Engineer: The target is a TetR family transcriptional regulator: MGRPRTFDIDAAVDRAMELFWRQGFEATSTEDLVGGLGIARGSLYKAFGSKEQLYALALRRYCQRHAVGLIEVLDRAEQVRPAIRAVLLELVEADLADPELGCLLVNAATERSAHPDTVQQVSRTMGQIESALAGALERARVRGEIAADKKPQELAQFLTTFLQGLRVMGKARADRAFLDNAVEVALGALD

The starting nanobody, numbered sequentially along its chain, is: EVQLVESGGGLVQPGGSLTLSCAASGFISSLRVSAWYRQAPGKKRELVAYINFSGIAKYMDSVKGRFTISRDNAKNSVYLQMNSLRAEDTAVYYCAKVWYAYALEYDELVDYWGQGTLVTVSS

The two are predicted to dock like this:
């Protein structure tokens, strides 16, 4: 058959990202991808190579759409405490609405810890988030928003860790009061 | 490539009403935040209203009480009911979708944009 390819690569990666985000790598079959993307099996392999290569593209797409947004908000924040609070509470709201999703970075790290390319991508993205937090906290310390004896690097490490734990508890169906209380206690570290 | 498609724009007299609608050409999760922006001639694009997955809506001050954003989860569609229209509401209106409302402050973080639909309010 001499028919040309007739599907949108970027849309296919977006659909794959949402399938993997919801189901995970192992539970997402090639048949799920074929059905979910609406393309033939041969087209899937010709375009992407393998399920594993498509997963890597999907994970990168997630980072481009979710982690960069968080980083940009932190980089532009005039007050770090309200900015961090707003982000954390929005993620609580997202998790309460659809607890199956959570954070694809956490899901990837836990499911695919034996896969160096996956771990490297997760580590790189978490490092970028940590650096953005550290930078925002350093600027906040310089302008007197947080105390001079605070340690922005250590606070950033804590908040990066806390953020992912919050997402896990959302997936575990912790209620709003639980999640809101955890956020307020975490923000107390900035006091 | 999945795109948002707006409809319902047109010419209307001051005090009139229009309903804008926005639908996707393919799959987009209904859990995203949906928003309307507008851009008047010679002005920067501005956020008009958004509605999150829980149905909580927010509006810019100049349209409160006149505009209503709503969603139909079954059709994965979003609407902007515009009442008591004024000349200053003349603009191209854009539908947008993001995963989190904090992304609405920055155009480059928007996941999906519509092509825009023109609303003209004039006598």
């Amino acid at each position: 058959m001499g028919r040309p390819r007739t599907f949108d690569i970027d849309a296919a990666v977006d659909r794959a990202m949402e399938l993997f985000w919801r189901q995970g790598f192992e539970a997402t079959s090639t048949e799920d991808l074929v059905g979910g993307l609406g393309i033939a099996r041969g087209s899937l392999y010709k375009a992407f190579g393998s399920k594993e290569q498509l997963y890597a593209l999907a994970l990168r797409r997630y980072c481009q759409r979710h982690a960069v947004g968080l980083i940009e908000v932190l980089d532009r924040a005039e007050q770090v405490r309200p900015a961090i609070r707003a982000v954390l509470l929005e993620l609580v709201e997202a998790d309460l609405a659809d607890p199956e999703l959570g954070c694809l970075l956490v899901n990837a790290a836990t499911e695919r810890s034996a896969h160096p390319d996956t771990v490297q991508q997760v580590s790189r993205t978490m490092g970028q988030i940590e650096s953005a937090l550290a930078g925002a906290l350093e600027r906040a310390r310089v302008r007197g928003e947080i105390a001079a004896d605070k340690k922005p690097q250590e606070l950033a490490q804590f908040l990066t860790t806390f953020l992912q734990g919050l997402r896990v508890m959302g997936k575990a169906r912790a209620d709003r009061a639980f999640l809101d209380n955890a956020v307020e206690v975490a923000l107390g570290a900035l006091d | 490539e999945v795109q948002l498609v707006e409809s319902g724009g047109g010419l209307v007299q001051p005090g009139g009403s229009l309903t804008l609608s926005c639908a996707a050409s393919g799959f987009i999760s209904s859990l995203r935040v949906s928003a309307w922006y507008r851009q008047a001639p010679g002005k920067k694009r501005e956020l008009v209203a958004y509605i999150n997955f829980s149905g909580i809506a927010k509006y810019m001050d100049s349209v409160k009480g006149r505009f209503t954003i709503s969603r139909d989860n079954a059709k994965n569609s979003v609407y902007l009911q515009m009442n008591s229209l004024r000349a200053e509401d003349t603009a191209v209106y854009y539908c947008a979708k993001v995963w989190y409302a904090y992304a609405l402050e920055y155009d480059e973080l928007v996941d999906y944009w519509g092509q825009g639909t023109l609303v003209t309010v004039s006598s």

Analyst: All structures and binding effects here are inferred by computation, not observed.

Engineer: Binder Val33 grazes target Glu90, and Tyr102 rests against target Val73, Val87 and Glu90. How do Val33→Asn and Tyr102→Lys together change affinity?

Analyst: They are predicted to lower it sharply, leaving no reliable pose. Lysine may suit the valine patch poorly, though either substitution could be responsible.

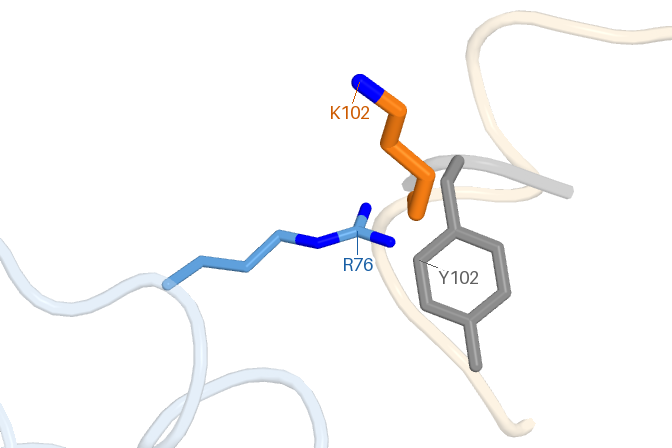
Tyr102→Lys near target Arg76, with the old side chain gray, the new one orange and target residues blue. Only one of the repeated predictions is pictured each time, with dashes for its possible hydrogen bonds; only those that persist from model to model count as bonds in the text.

Engineer: Ile28 in CDR1 has no stable target contact. Up, down, or flat: binding after Ile28→Val?

Analyst: Flat, as modelled. Valine finds no partner either, though Tyr102 gains a backbone hydrogen bond to target Glu90. The starting design remains the parent.

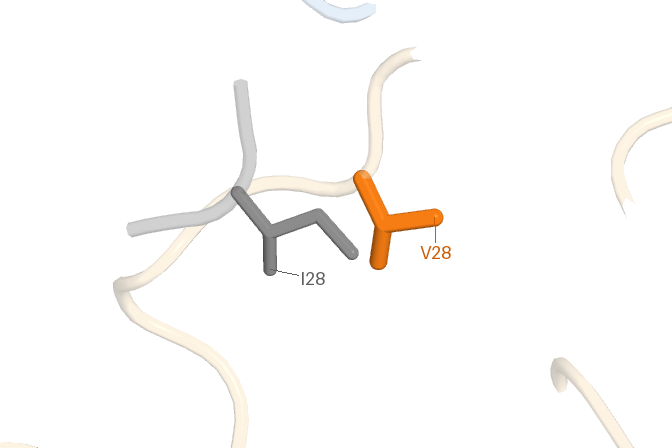
Ile28→Val, with no target residue close enough to draw.

Engineer: Phe53 in CDR2 lies against target Glu93, Ala94 and Ala97. Does Phe53→Ser bind more tightly or more loosely than the parent?

Analyst: Far more tightly, by prediction, so this candidate becomes the parent. Serine still touches Glu93 and Ala94 and hydrogen-bonds to target Glu90, while binder Arg32 gains a salt bridge to target Asp98. A small polar side chain probably lets the loop settle against this acidic helix.

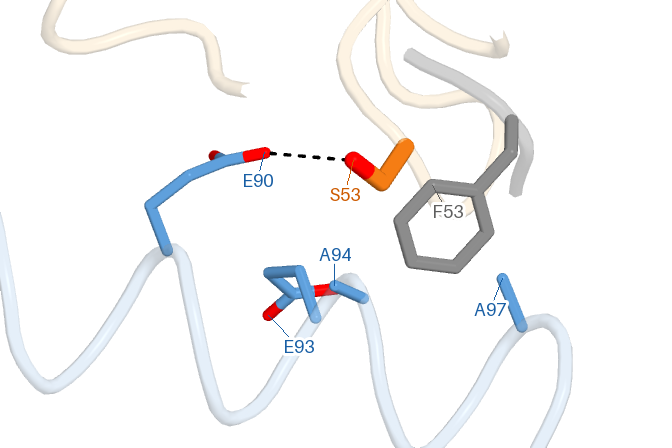
Phe53→Ser by target Glu90, Glu93, Ala94 and Ala97, with the old binder overlaid on the new pose.

Engineer: Leu109 in CDR3 touches target Glu72. Does Leu109→Lys bind more tightly than the new parent?

Analyst: No, predicted binding is weaker. Lysine only brushes target Val68, and binder Glu108 loses its salt bridge to target Arg76. The added charge apparently gives up packing without finding a partner.

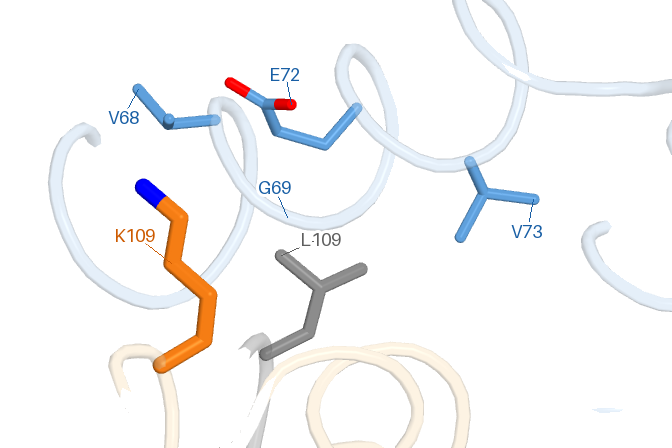
Leu109→Lys beside target Val68, Gly69, Glu72 and Val73.

Engineer: Ser53 contacts target Glu90, Glu93 and Ala94, and Ser54 hydrogen-bonds to Glu93. Predict the consequence of Ser53→Ile with Ser54→Tyr for engagement.

Analyst: Much weaker engagement is expected, and no dependable pose emerges. Two bulky side chains may crowd the helix while removing the serines' hydrogen bonds.

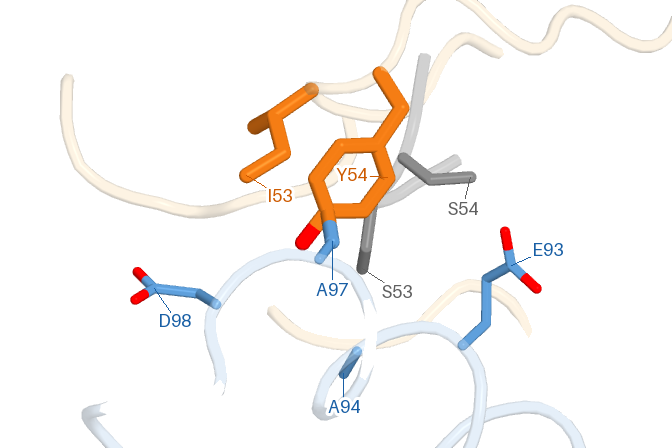
Ser53→Ile and Ser54→Tyr, overlaid near target Glu93, Ala94, Ala97 and Asp98.

Engineer: How does Ser54→Leu alone, replacing that hydrogen-bond partner of target Glu93, change affinity?

Analyst: It lowers predicted affinity. Leucine lies against target Glu93 and Ala97, but nonpolar contact seemingly cannot replace the hydroxyl's bond to the carboxylate.

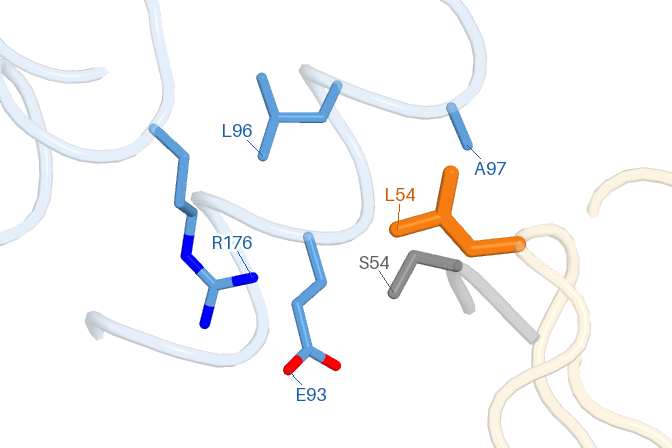
Ser54→Leu among target Glu93, Leu96, Ala97 and Arg176.

Engineer: Ser53 hydrogen-bonds to target Glu90 and nestles against Glu93 and Ala94. Up, down, or flat after Ser53→Asn?

Analyst: Down, in the prediction. Asparagine loses those contacts and just reaches target Ala97. Polarity alone seems insufficient, so size probably matters too.

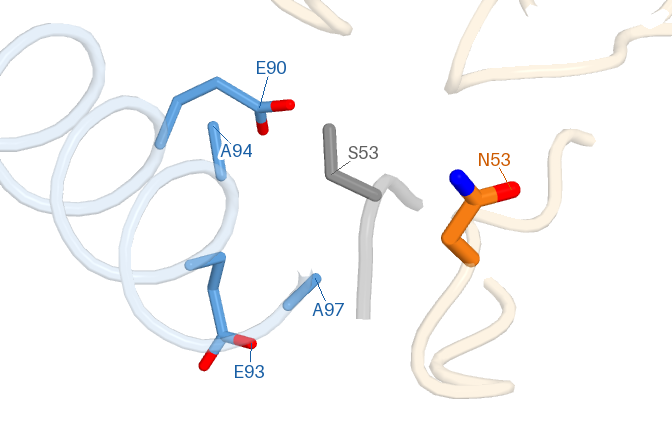
Ser53→Asn facing target Glu90, Glu93, Ala94 and Ala97.

Engineer: Ser53→Gly replaces the same serine, and Leu109→Trp the leucine on target Glu72. Together, tighter or looser?

Analyst: Far looser, as computed, with no trustworthy pose. Glycine lacks the hydroxyl and tryptophan may be too large, but their effects cannot be separated.

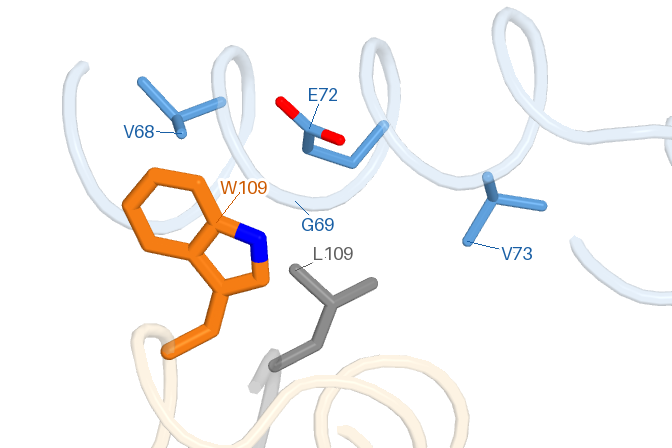
Leu109→Trp near target Val68, Gly69, Glu72 and Val73.

Engineer: Tyr106 in CDR3 leans on target Val73 and Arg76. Does Tyr106→Arg bind more tightly than the parent?

Analyst: No, modelled binding is weaker. Arginine forms a salt bridge with target Glu72 but sits against Arg76, which loses its bridge to binder Glu108. Repulsion and the lost Val73 contact plausibly outweigh the new pairing.

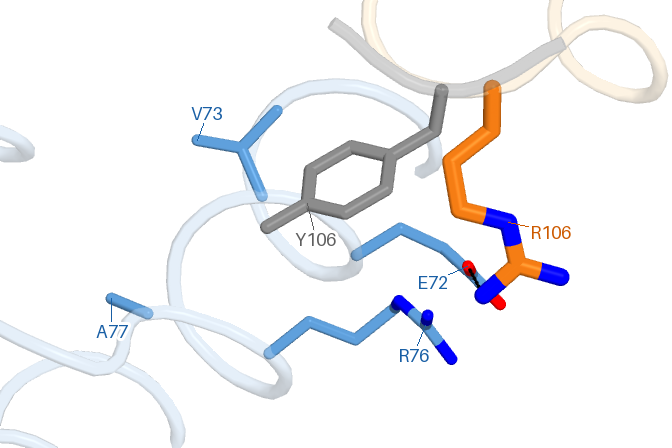
Tyr106→Arg beside target Glu72, Val73, Arg76 and Ala77.

Engineer: Neither Ile28 nor CDR3's Ala103 touches the target consistently. What do you predict for Ile28→Val with Ala103→Thr?

Analyst: Stronger engagement is expected, and both carry forward into the parent. Thr103 meets target Gly69, while Val28 still has no partner. Binder Ser29 gains a hydrogen bond to target Glu18, and Tyr102 reaches target Ala86. Threonine may fill the space over the glycine, and is the likelier contributor, since Ile28→Val alone changes little in the starting design.

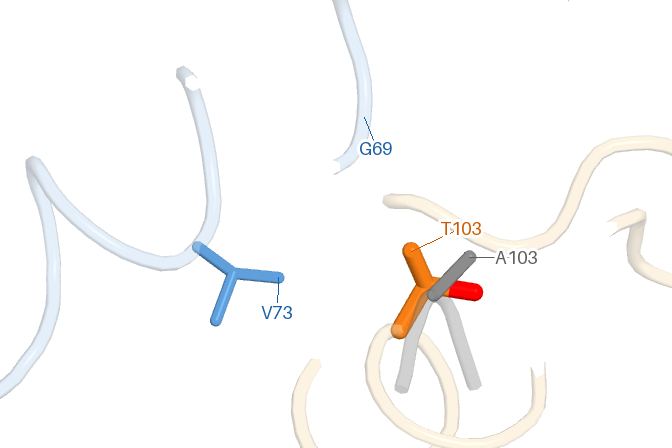
Ala103→Thr next to target Gly69 and Val73.

Engineer: Ser53 now touches target Glu93 and Ala94, and CDR3's Ala101 touches target Glu90. How do Ser53→His and Ala101→Arg change affinity?

Analyst: They lower it greatly in the model, although Arg101 forms a salt bridge with Glu90. Histidine meets target Glu93 and Ala97, and binder Ser54 loses its packing against Glu93. Bulk at either position could disturb the fit.

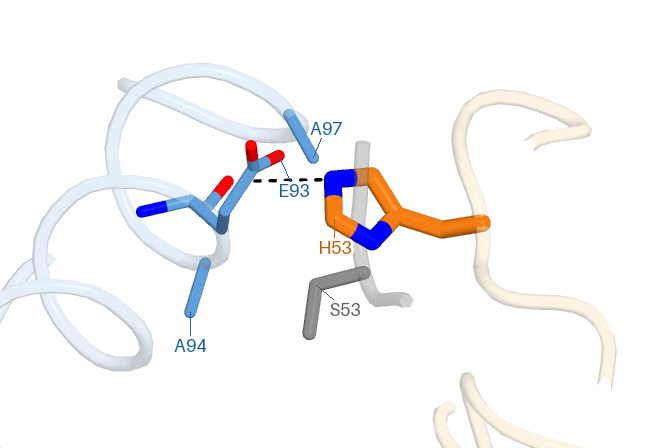
Ser53→His by target Glu93, Ala94 and Ala97.

Engineer: Tyr50 in CDR2 only skims target Glu90. Up, down, or flat after Tyr50→Lys?

Analyst: Far down, by prediction. Lysine also only skims Glu90, forming no salt bridge, and binder Ser53 and Ser54 lose their packing. The tyrosine may support the loop's shape.

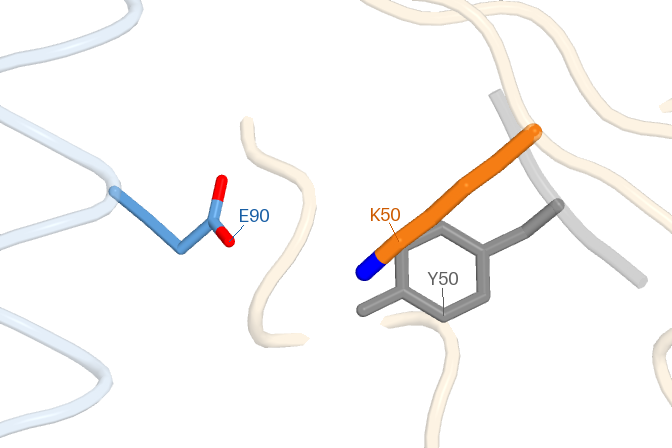
Tyr50→Lys near target Glu90.

Engineer: Asn52 in CDR2 rests on target Glu93. Does Asn52→Tyr bind more tightly or more loosely?

Analyst: Much more loosely, as modelled. Tyrosine keeps that contact and hydrogen-bonds to target Glu90, but binder Ser53 loses its packing and Arg32 its bridge to target Asp98. The ring probably displaces its neighbours.

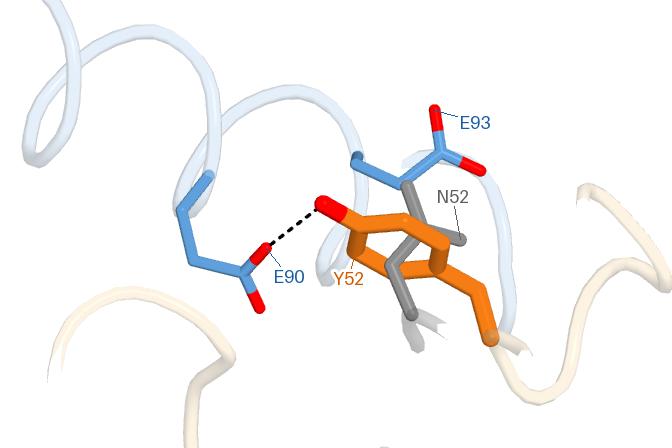
Asn52→Tyr against target Glu90 and Glu93.

Engineer: Ser53 sits on target Glu93 and Ala94, and Ser54 hydrogen-bonds to target Glu93 and Arg176. Does Ser53→Met with Ser54→Trp bind more tightly?

Analyst: No, computed binding is far weaker. Methionine merely brushes target Arg22 and Asp98, and tryptophan lies on target Ala94 and Ala97 without either hydrogen bond. The pair seems too large for the serines' site.

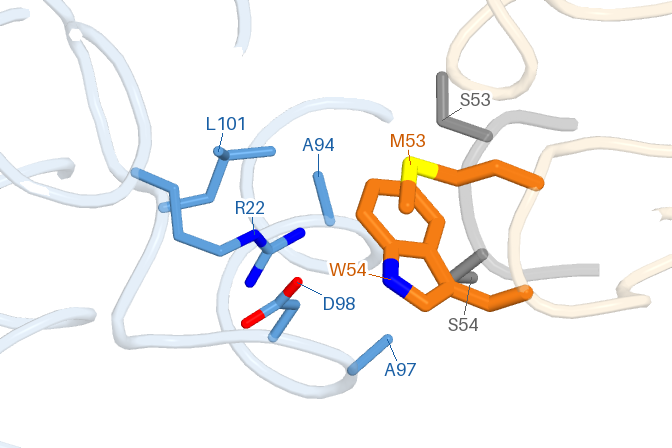
Ser53→Met and Ser54→Trp, overlaid near target Arg22, Ala94, Ala97 and Asp98.

Engineer: In CDR3, Leu109 contacts target Glu72 and Arg76, and Tyr112 hydrogen-bonds to target Arg65. Predict the consequence of Leu109→Phe with Tyr112→Arg.

Analyst: Much weaker engagement is expected. Phenylalanine touches target Gly69 and Glu72, Arg112 has no lasting contact, and binder Phe27 and Ser29 lose target Glu18. Repulsion from Arg65 may contribute, but neither substitution is isolated.

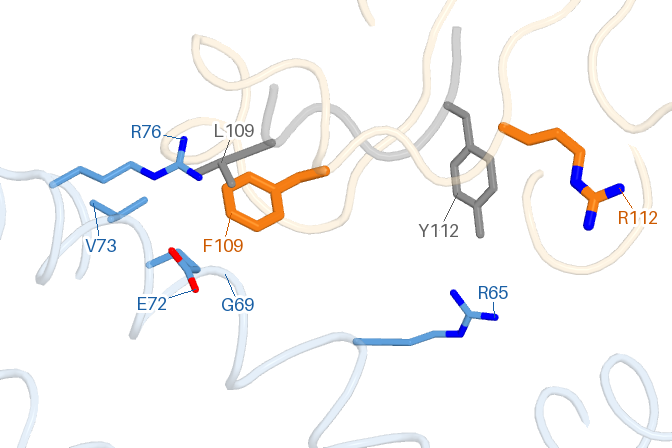
Leu109→Phe and Tyr112→Arg near target Arg65, Gly69, Glu72 and Arg76.

Engineer: With Asn52 on target Glu93 and Tyr112 bonded to target Arg65, how do Asn52→Tyr and Tyr112→Phe change affinity?

Analyst: They sharply lower predicted affinity. Phenylalanine lacks the hydroxyl and hardly reaches Arg65. Tyr52 again bonds to target Glu90 while the neighbouring serines lose packing. Asn52→Tyr could explain the drop by itself, so the cost of Phe112 is unclear.

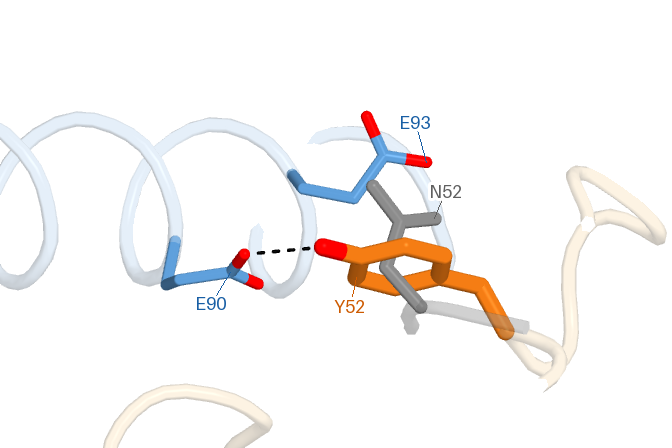
Asn52→Tyr beside target Glu90 and Glu93.

Engineer: Tyr50 grazes target Glu90, and Tyr102 covers target Leu70, Val73, Ala86, Val87 and Glu90. Up, down, or flat after Tyr50→His with Tyr102→Ile?

Analyst: Down, as computed. Isoleucine covers the same patch, histidine has no stable contact, and binder Ser53 and Ser54 lose packing. The resemblance to Tyr50→Lys suggests weakened loop support, though isoleucine may share the cost.

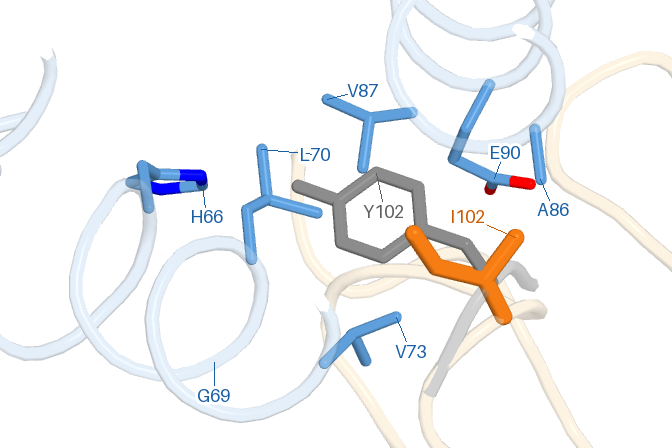
Tyr102→Ile among target Leu70, Val73, Ala86, Val87 and Glu90.

Engineer: Which candidate is best overall?

Analyst: The one carrying Ile28→Val, Phe53→Ser and Ala103→Thr, predicted to bind far better than the start, with a confidently modelled interface: EVQLVESGGGLVQPGGSLTLSCAASGFVSSLRVSAWYRQAPGKKRELVAYINSSGIAKYMDSVKGRFTISRDNAKNSVYLQMNSLRAEDTAVYYCAKVWYAYTLEYDELVDYWGQGTLVTVSS

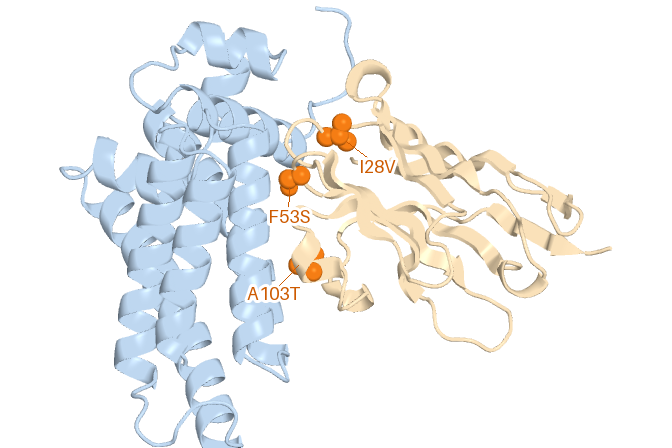
The final complex, with the target pale blue, the binder pale orange and the substituted side chains as orange spheres.

Engineer: What does this target want from a binder?

Analyst: The predictions favor a compact, polar CDR2 against target Glu93 and Ala94: Asn52, Ser53 and Ser54, with Tyr50 as likely support. In CDR3 they favor aromatic packing, with Trp99 and Tyr100 around target His66 and Tyr102 on the hydrophobic patch around target Val73 and Val87. Small Ala101 and Thr103 fit against target Glu90 and Gly69, while binder Tyr106, Glu108 and Leu109 surround target Arg76 with packing and an opposite charge. Polar links complete the interface, from Ser29 and Ser30 to target Glu18, Arg32 to target Asp98, and Tyr112 to target Arg65.

They disfavor larger side chains at binder positions 52 to 54 and positive charges at 50, 106 or 109, despite the target's nearby glutamates. A new hydrogen bond or salt bridge is not expected to help when it costs the neighbouring residues their fit.